A nanobody on a DUF1259 domain: side chains and fit at a greasy interface

The target is a DUF1259 domain-containing protein from the PVC group of bacteria, and the chain shown may be only one domain of it. The name marks a conserved domain of unknown function. The binder is a nanobody, a single antibody domain that meets its target mainly through three loops, CDR1, CDR2 and CDR3. Both the structures and the outcomes described here were computed, not measured, so every conclusion about binding is a prediction.

Target sequence: MMNKLKYLICLAIGIFGFSNLYSNSQLSKDKYESLTRLKGTYNEKEKVFKAIFPRNDIKISVDNTQLDPFMGLTSWSAFTSVGENKFMVMGDFVLFQDEVNPVMTVFLNRNIDVTALHNHFFYDTPKVYFMHIEGEGSLAHLAGGVKKALDVVKDIRIKNSYPSKNFGGVHISSQNSIDISSLEKIFDTKGLSKDGMAKFVLEDQ

Starting nanobody sequence: QVQLVESGGGLVQAGGSLRLSCAASGSIFNAINVGWYRQAPGKQRELVAAIQKYDFIFYADSVKGRFTLSRDNAKNTVYLQMNSLKPEDTAVYYCNVVLRGVYWGQGTQVTVSS

Computed backbone of the complex, before any changes:
């Protein structure tokens, strides 16, 4: 009776061993895609889920050469776990001029940092901007921010099929309540007020 | 001004391998993208493979699993390892580098015989 039980235990162990041969990278990819609702890849070595978003909607040229999306025109986001139910996102978003302020507003309203905003190309038409982001939070919160930014870009291009020169966002009135006297007291120096703006020149002591 | 010079093309039998090299006359470390295009006679040029900044790599479906793109920044060189070559891979292969502008090599011929 003891020998038959030992035989059965050995067979059961052998069967369960095969289930561990399935890729952990595929399981992590599937879990990330389910939770974020973004398509992507999972790098097992770095433990990072990466999604890419090529700009196929507007033809972009640099010095009279049309660029393909994978030749510098691809937005992306990358997610990694930094603790229990705590994640970090990094990303780079390829934006046209009229997408810059609406997309920046999406990220800042969600406490996702905009860490850089810059051009790169000589003679690009239409003008292209690269916005870098970083954030920390729940996966749903971070992925929701990325999806909302992508949706805002989509909505803008539906309403305006070609990018305008306006940055978008709220017009800043020259009529405002900036109290230059209070700022002068804080800075201990005189300021210049013009067109709803206050300017202070502060020397480094 | 960056000059790109391709090499490593030639005639090979189906199932064979070639390694293309693209030597740049200046630094490609800050390239936003490096990659390879190809153009068969009478056809439009198509993107084959590209490495973006932050090591995002693209492969066309027709070459995925057979071609491997890499770069050596110290040598300012981009490589395309082409394995399991098919007659359909016959084309002129062009190196492309995207810096602040877009730069092309003059091309190298790859011919895959049956």
């Amino acid at each position: 009776m003891m020998n038959k039980l030992k035989y059965l235990i050995c067979l059961a162990i052998g069967i369960f061993g095969f289930s561990n041969l399935y890729s952990n990278s595929q399981l992590s990819k599937d879990k990330y895609e389910s939770l974020t609702r973004l398509k992507g890849t999972y790098n097992e070595k770095e433990k990072v889920f990466k999604a890419i978003f090529p700009r196929n909607d507007i033809k972009i040229s640099v010095d009279n050469t049309q660029l393909d999306p994978f030749m510098g025109l691809t937005s992306w986001s990358a997610f990694t776990s930094v603790g229990e139910n705590k994640f970090m996102v990094m990303g780079d978003f390829v934006l046209f001029q009229d997408e810059v302020n609406p997309v920046m507003t999406v990220f800042l309203n969600r406490n996702i940092d905009v860490t850089a905003l810059h051009n790169h190309f000589f003679y690009d038409t239409p003008k292209v901007y690269f916005m870098h982001i970083e954030g920390e939070g729940s996966l749903a919160h971070l992925a929701g921010g990325v999806k909302k930014a992508l949706d805002v870009v989509k909505d803008i291009r539906i309403k305006n099929s070609y990018p305008s020169k306006n940055f978008g966002g709220v017009h800043i009135s020259s009529q405002n309540s900036i109290d230059i006297s209070s700022l002068e007291k804080i800075f201990d120096t005189k300021g210049l007020s013009k067109d709803g703006m206050a300017k202070f020149v502060l020397e480094d002591q | 001004q960056v000059q790109l010079v391709e090499s490593g093309g030639g005639l090979v039998q189906a199932g064979g391998s070639l390694r293309l090299s693209c030597a740049a006359s200046g630094s490609i470390f800050n390239a936003i993208n490096v990659g390879w295009y190809r153009q068969a006679p009478g056809k439009q040029r198509e993107l084959v493979a590209a490495i973006q900044k932050y090591d995002f790599i693209f492969y066309a479906d027709s070459v995925k699993g057979r071609f491997t793109l890499s770069r050596d920044n110290a040598k300012n060189t981009v490589y395309l390892q082409m394995n399991s070559l098919k007659p359909e891979d016959t084309a002129v292969y062009y190196c492309n580098v995207v810096l602040r502008g877009v730069y092309w090599g003059q091309g190298t011929q790859v011919t895959v015989s049956s």

Residues are numbered sequentially along each chain. The site on the target combines strands, which contribute Lys50, Ile52, Thr74, Trp76, Asp92, Phe130 and His132, with loops. One loop runs from Leu67 to Leu73 and includes Phe70 and Met71; another holds His120, Phe121 and Phe122. The surface is largely greasy and aromatic, with exposed backbone that can accept or donate hydrogen bonds.

In the starting model, CDR1 placed Ile32 among target Gly72, His120, Phe121 and Phe130, and Asn33 beside Phe70 and Met71. In CDR2, Phe56 lay over Lys50, Ile52 and Trp76, while Phe58 met Phe70. In CDR3, Arg100 paired backbone to backbone with Phe122, and Val102 rested on Val62 and Thr65. Each mutant below was compared with the incumbent, the best design so far.

The first mutant carried Phe58Tyr, in CDR2. Its predicted affinity was essentially unchanged, and the incumbent stayed. Phe58 had rested against target Phe70, and Tyr58 did the same. Both side chains are aromatic and similar in size, which probably explains the tie; the added hydroxyl found no partner on the target.

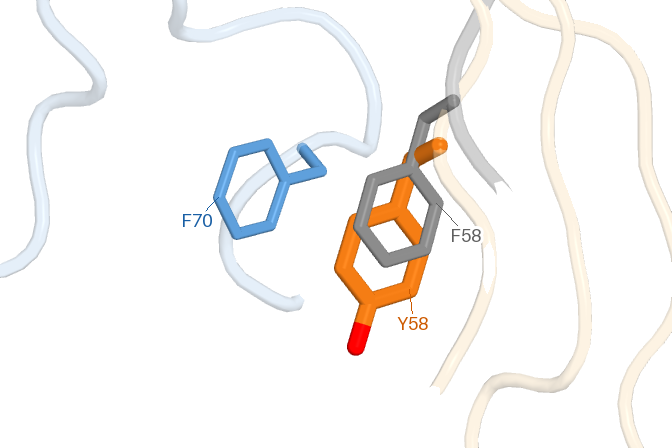
Phe58Tyr beside target Phe70, with the old side chain in gray, the new one in orange and the target's residues in blue. Throughout, dashed lines are the polar contacts of just the one model drawn; the description keeps to bonds found in a majority of the models.

Next came Phe56Ile, also in CDR2. The modelled interface improved greatly, and the swap was carried forward. Phe56 had covered target Lys50, Ile52 and Trp76; Ile56 kept Ile52 and Trp76 but let go of Lys50. Elsewhere, the binder's Leu47 reached Asp68 and Val98 reached Leu67, while Ile32 lost Gly72, His120 and Phe121. A smaller aliphatic side chain may simply fit this greasy patch better, though the mixed contacts do not account for so large a gain.

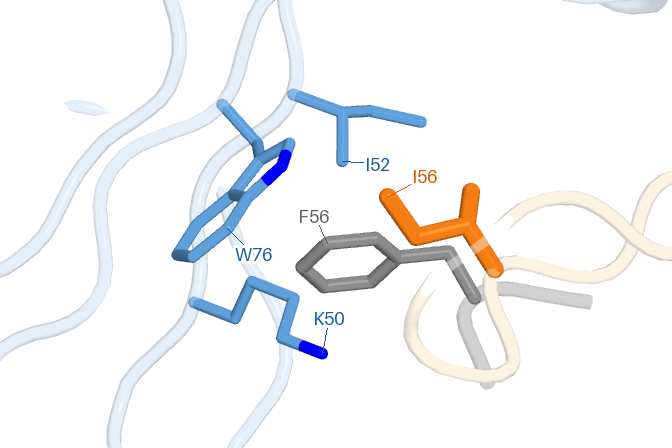
Phe56Ile beside target Lys50, Ile52 and Trp76.

Arg100Lys, in CDR3, was then tried on the Ile56 design. The mutant ranked worse, and the incumbent was kept. The side chain of Arg100 had made a hydrogen bond to the backbone of target His120, and Lys100 lost it. The backbone pairing with Phe122 and the contact with that residue's side chain both survived, and the binder's Tyr37 gained Met71. Since lysine keeps the positive charge, the lost hydrogen bond is the likelier reason for the drop.

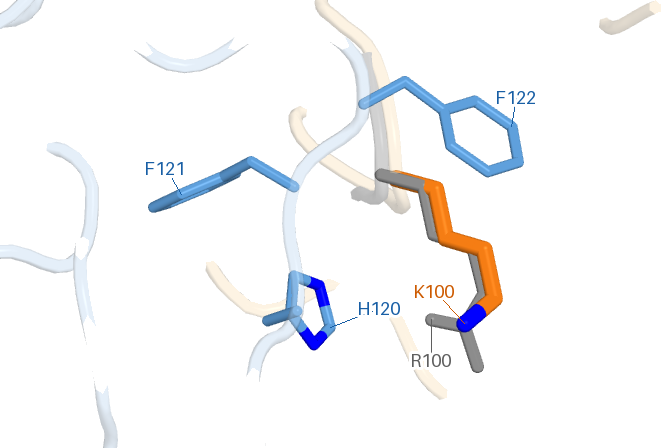
Arg100Lys beside target His120, Phe121 and Phe122.

Phe58Tyr was tested again, this time with Ile56 in place. Once more it ranked about level, and the incumbent did not change. The aromatic ring at 58 still rested on target Phe70 before and after the swap. The change at position 56 had evidently not made the model any more sensitive to a hydroxyl here.

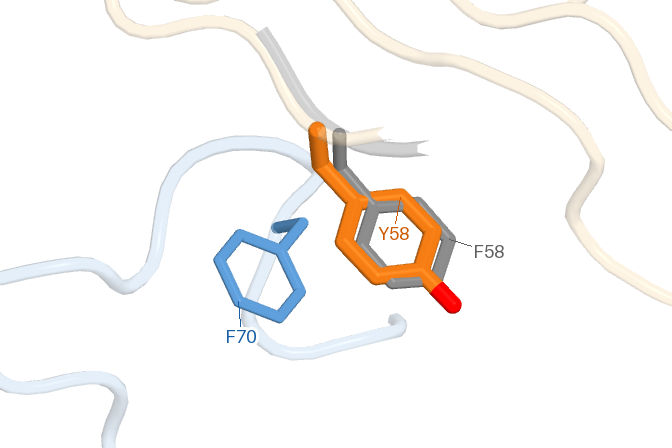
Phe58Tyr in the Ile56 design, beside target Phe70.

Asn30Gly altered CDR1 at a residue with no lasting contact to the target. Predicted affinity nevertheless fell, and the swap was dropped. Gly30 came only marginally near target His120, so the contacts do not explain the loss. One possibility is that glycine, having no side chain, leaves the loop less well held, but the model does not show this directly.

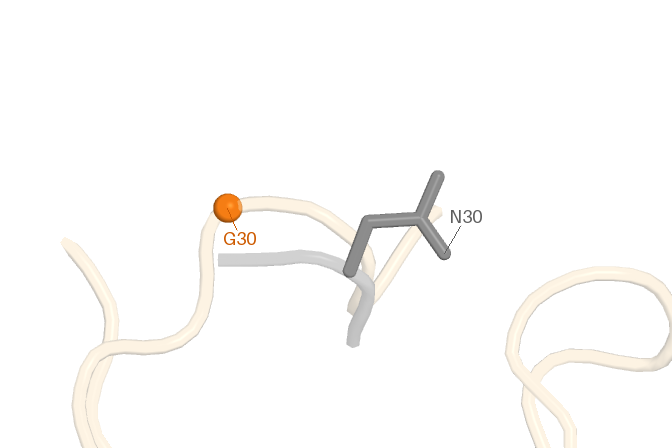
Asn30Gly, with the old binder laid onto the new pose; no target residue is close enough to be drawn.

Ile56Tyr put an aromatic residue back at position 56. The modelled interface deteriorated sharply, and Ile56 was retained. Tyr56 kept target Ile52 but lost Trp76. The binder's Leu47 also lost Met71 and Val98 lost Leu67, even as Ile32 recovered Gly72, His120 and Phe121. As with the original Phe56, a bulky ring seems to suit this patch less well than isoleucine does.

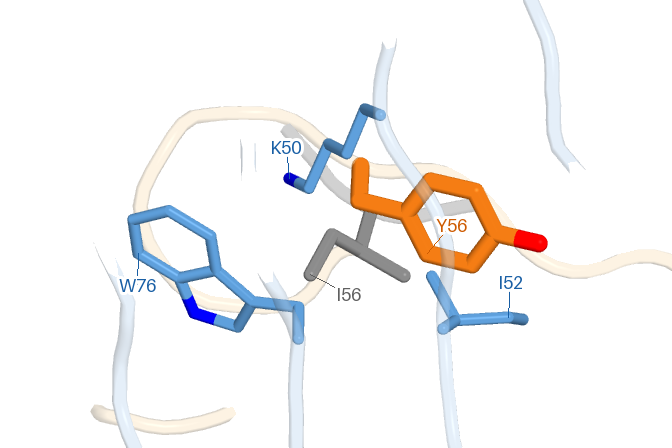
Ile56Tyr beside target Lys50, Ile52 and Trp76.

Lys53Arg exchanged one positively charged residue for another in CDR2. The mutant was computed to be neither more nor less favorable, and the incumbent stood. Lys53 had made no lasting contact with the target, and Arg53 only grazed His120. With the charge preserved and so little contact on either side of the swap, a neutral result is unsurprising.

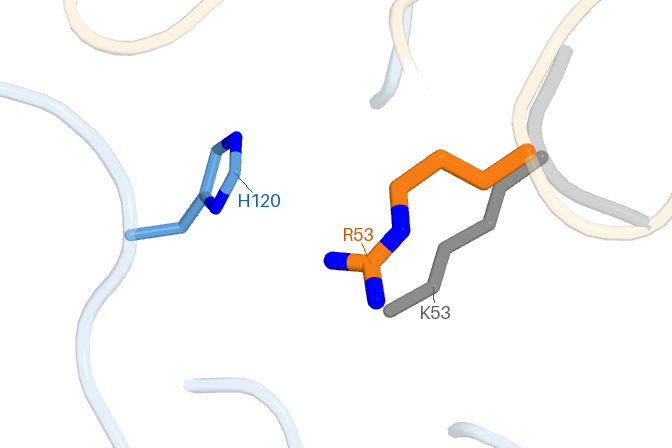
Lys53Arg beside target His120.

Asn33Ala shortened a CDR1 side chain and removed its polar group. The mutant ranked far better and became the incumbent, now carrying both Ile56 and Ala33. Residue 33 touched target Met71 before and after. Around it, Ile32 regained Gly72, His120 and Phe121, while the side chain of Gln52 gave up its hydrogen bonds to Thr74 and to the backbone of Phe70. A small nonpolar residue plausibly sits more easily against Met71 than asparagine, whose polar group had no hydrogen bond to the target in the Ile56 design.

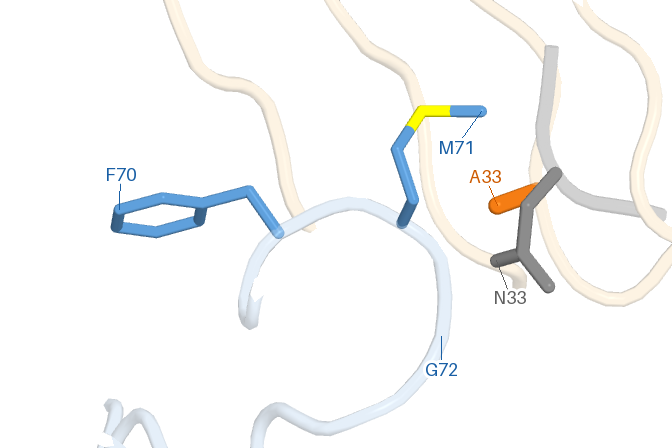
Asn33Ala beside target Phe70, Met71 and Gly72.

Ile32Asn placed a polar residue in the neighboring CDR1 position. Predicted affinity fell, and the swap was not kept. Ile32 had been surrounded by target Gly72, His120, Phe121 and Phe130. Asn32 held on to His120 and Phe121 and gained a hydrogen bond to the backbone of Gly72, but it lost Phe130. That new bond apparently did not repay the cost of a polar group in a greasy, aromatic setting.

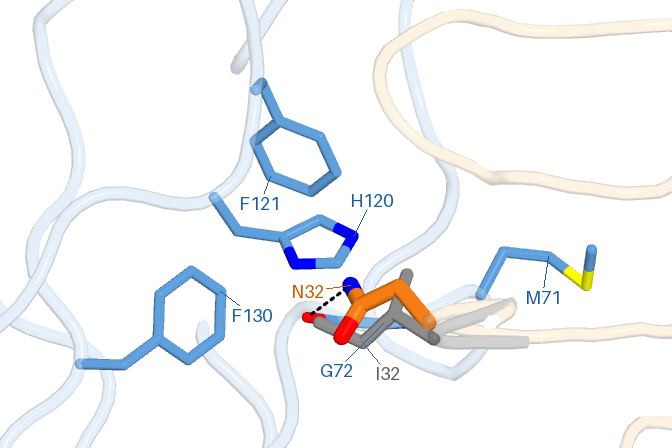
Ile32Asn beside target Met71, Gly72, His120, Phe121 and Phe130.

Asn30Ser returned to the CDR1 position where glycine had been tried. This time the ranking hardly moved, and the incumbent remained. Both Asn30 and Ser30 made only marginal contact with target His120. Serine is smaller than asparagine but still polar, which may be enough at a position so lightly engaged with the target.

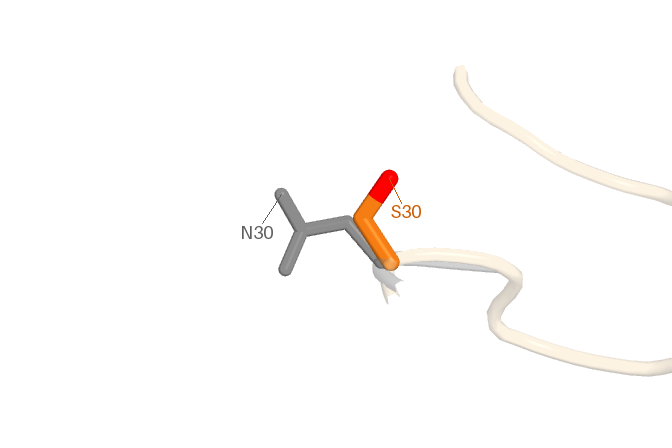
Asn30Ser; no target residue is close enough to be drawn.

Gly35Phe introduced a large aromatic ring at the end of CDR1. The result was far worse, and the swap was rejected. Gly35 had only brushed target Met71; with Phe35, the prediction no longer settled on a trustworthy way for the two proteins to dock. No contacts of the new residue can therefore be interpreted. The great increase in size is the obvious suspect.

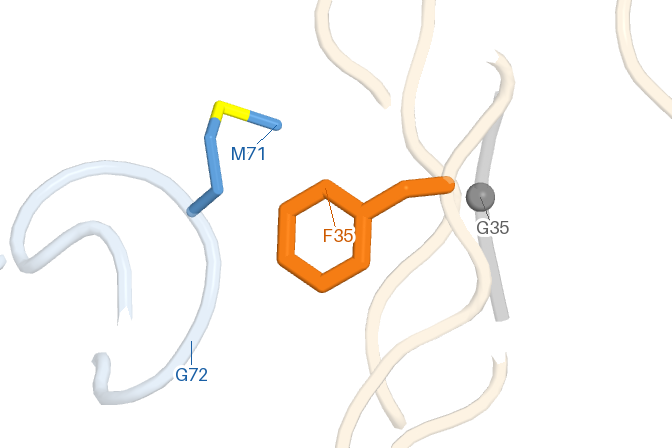
Gly35Phe beside target Met71 and Gly72.

Ile32Leu kept position 32 aliphatic. The mutant ranked about the same, so the incumbent was unchanged. Leu32 met the same target residues as Ile32: Gly72, His120, Phe121 and Phe130. The binder's Ala50 lost its contact with Phe70, without visible cost. The two side chains are equally greasy and alike in size, which fits the tie and contrasts with the result for asparagine.

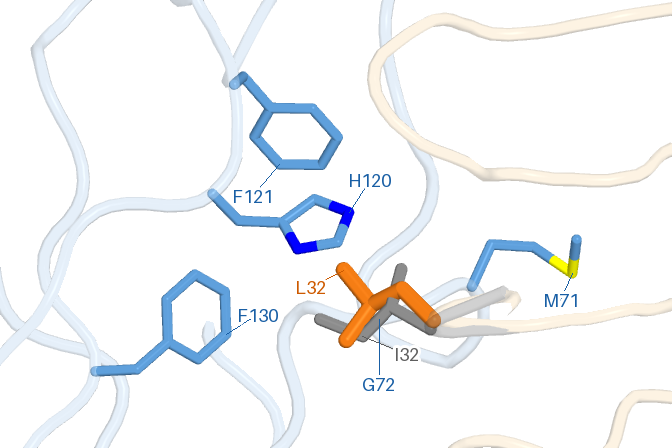
Ile32Leu beside target Met71, Gly72, His120, Phe121 and Phe130.

Tyr54His changed an aromatic residue in CDR2. The modelled interface was neither better nor worse overall, and Tyr54 stayed. The backbone of residue 54 kept its hydrogen bond to target Lys50, and the side chain kept Trp76 but lost His132. The surviving contacts may be the ones that matter most here, since the loss of His132 left no mark on the ranking.

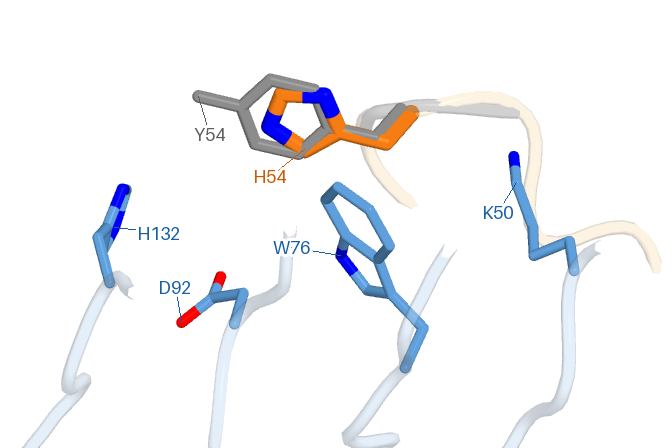
Tyr54His beside target Lys50, Trp76, Asp92 and His132.

Ala50Ile enlarged a small CDR2 residue facing the Phe70 loop. The mutant ranked worse, and Ala50 was kept. Ile50 still touched target Phe70 and added Met71, yet the surroundings shifted: Leu47 exchanged Met71 for Phe70, and the side chain of Gln52 traded hydrogen bonds to the backbone of Gly72 and Leu73 for others to Thr74 and the backbone of Phe70. The extra bulk probably disturbed its neighbors more than its own new contact was worth.

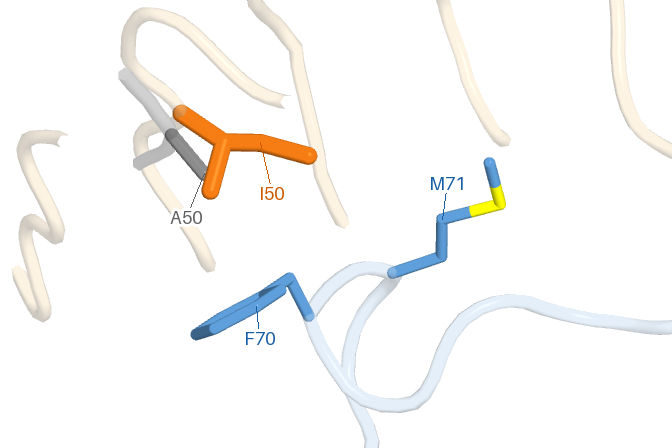
Ala50Ile beside target Phe70 and Met71.

Asp55Tyr removed a negative charge from CDR2. Predicted affinity was about even, and the incumbent held. Asp55 had sat near target Glu46, which is also negative, so relief from repulsion might have been expected to help. Tyr55 made only slight contact with Lys50, and the model showed no net benefit.

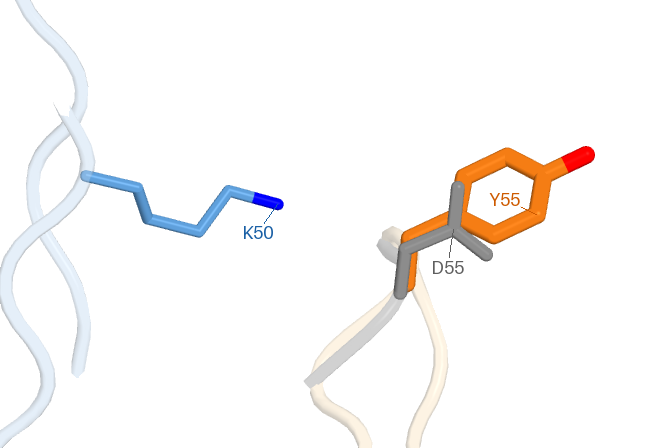
Asp55Tyr beside target Lys50.

Tyr54Trp tried a larger aromatic residue at position 54. It was computed to be no more favorable than the incumbent, which was retained. Trp54 kept the backbone hydrogen bond to target Lys50 and the contact with Trp76, but lost His132, just as histidine had. The repeated tie suggests that this position accepts aromatic side chains of different sizes.

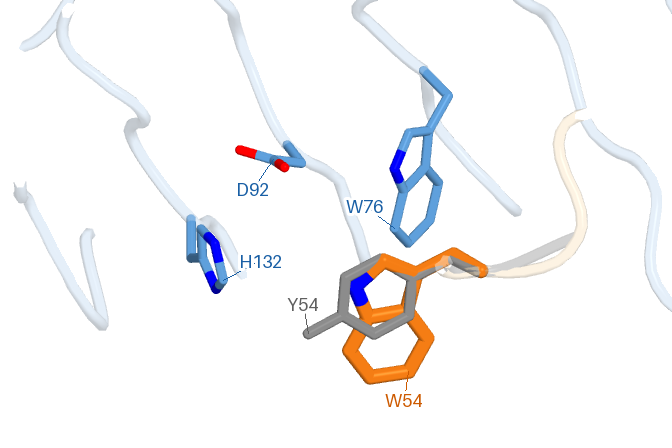
Tyr54Trp beside target Trp76, Asp92 and His132.

The best design overall was therefore the starting nanobody with two swaps, Phe56Ile and Asn33Ala. It ranked far better than the start, and its modelled interface was a confident one.

Final nanobody sequence: QVQLVESGGGLVQAGGSLRLSCAASGSIFNAIAVGWYRQAPGKQRELVAAIQKYDIIFYADSVKGRFTLSRDNAKNTVYLQMNSLKPEDTAVYYCNVVLRGVYWGQGTQVTVSS

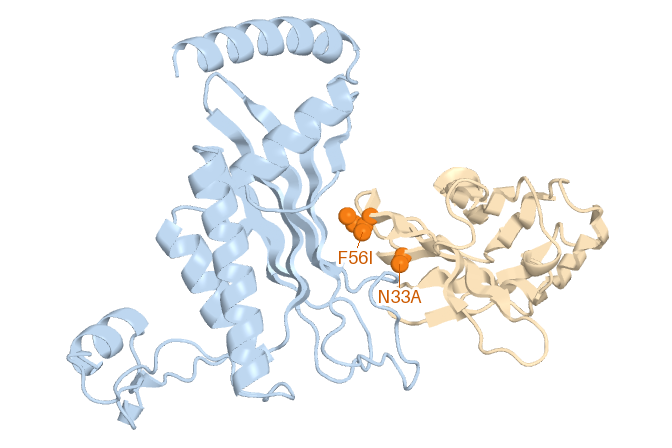
The whole final complex, with the target in pale blue, the binder in pale orange, and the side chains that differ from the start as orange spheres.

What this target wants, according to the predictions, is a greasy surface with closely matched side chains and a few well-placed hydrogen bonds. At position 56, facing Ile52 and Trp76, they favor isoleucine over either phenylalanine or tyrosine. At position 33, against Met71, they favor small, nonpolar alanine over asparagine. Each of these swaps was tested alone, so each gain belongs to its own change, even though neighboring contacts moved too.

Position 32 wants an aliphatic side chain among Gly72, His120, Phe121 and Phe130: isoleucine and leucine serve equally, and asparagine does not. Position 100 favors arginine, whose side chain can bond to the backbone of His120, over lysine. Gln52, Leu99 and Val102 also touch the target in the final model, but they were never varied, so their importance is untested.

Bulk is best avoided at positions 35 and 50, where phenylalanine and isoleucine respectively did worse than the small residues they replaced. Glycine is unfavorable at position 30, for reasons the contacts leave open, whereas asparagine and serine are equivalent. Other positions are forgiving: 58 takes phenylalanine or tyrosine against Phe70, 54 takes tyrosine, histidine or tryptophan near Trp76, and the swaps tried at 53 and 55 changed little. The broader lesson is that more contacts did not always mean a better predicted interface; how well a side chain's size and polarity suited its surroundings was often the better guide.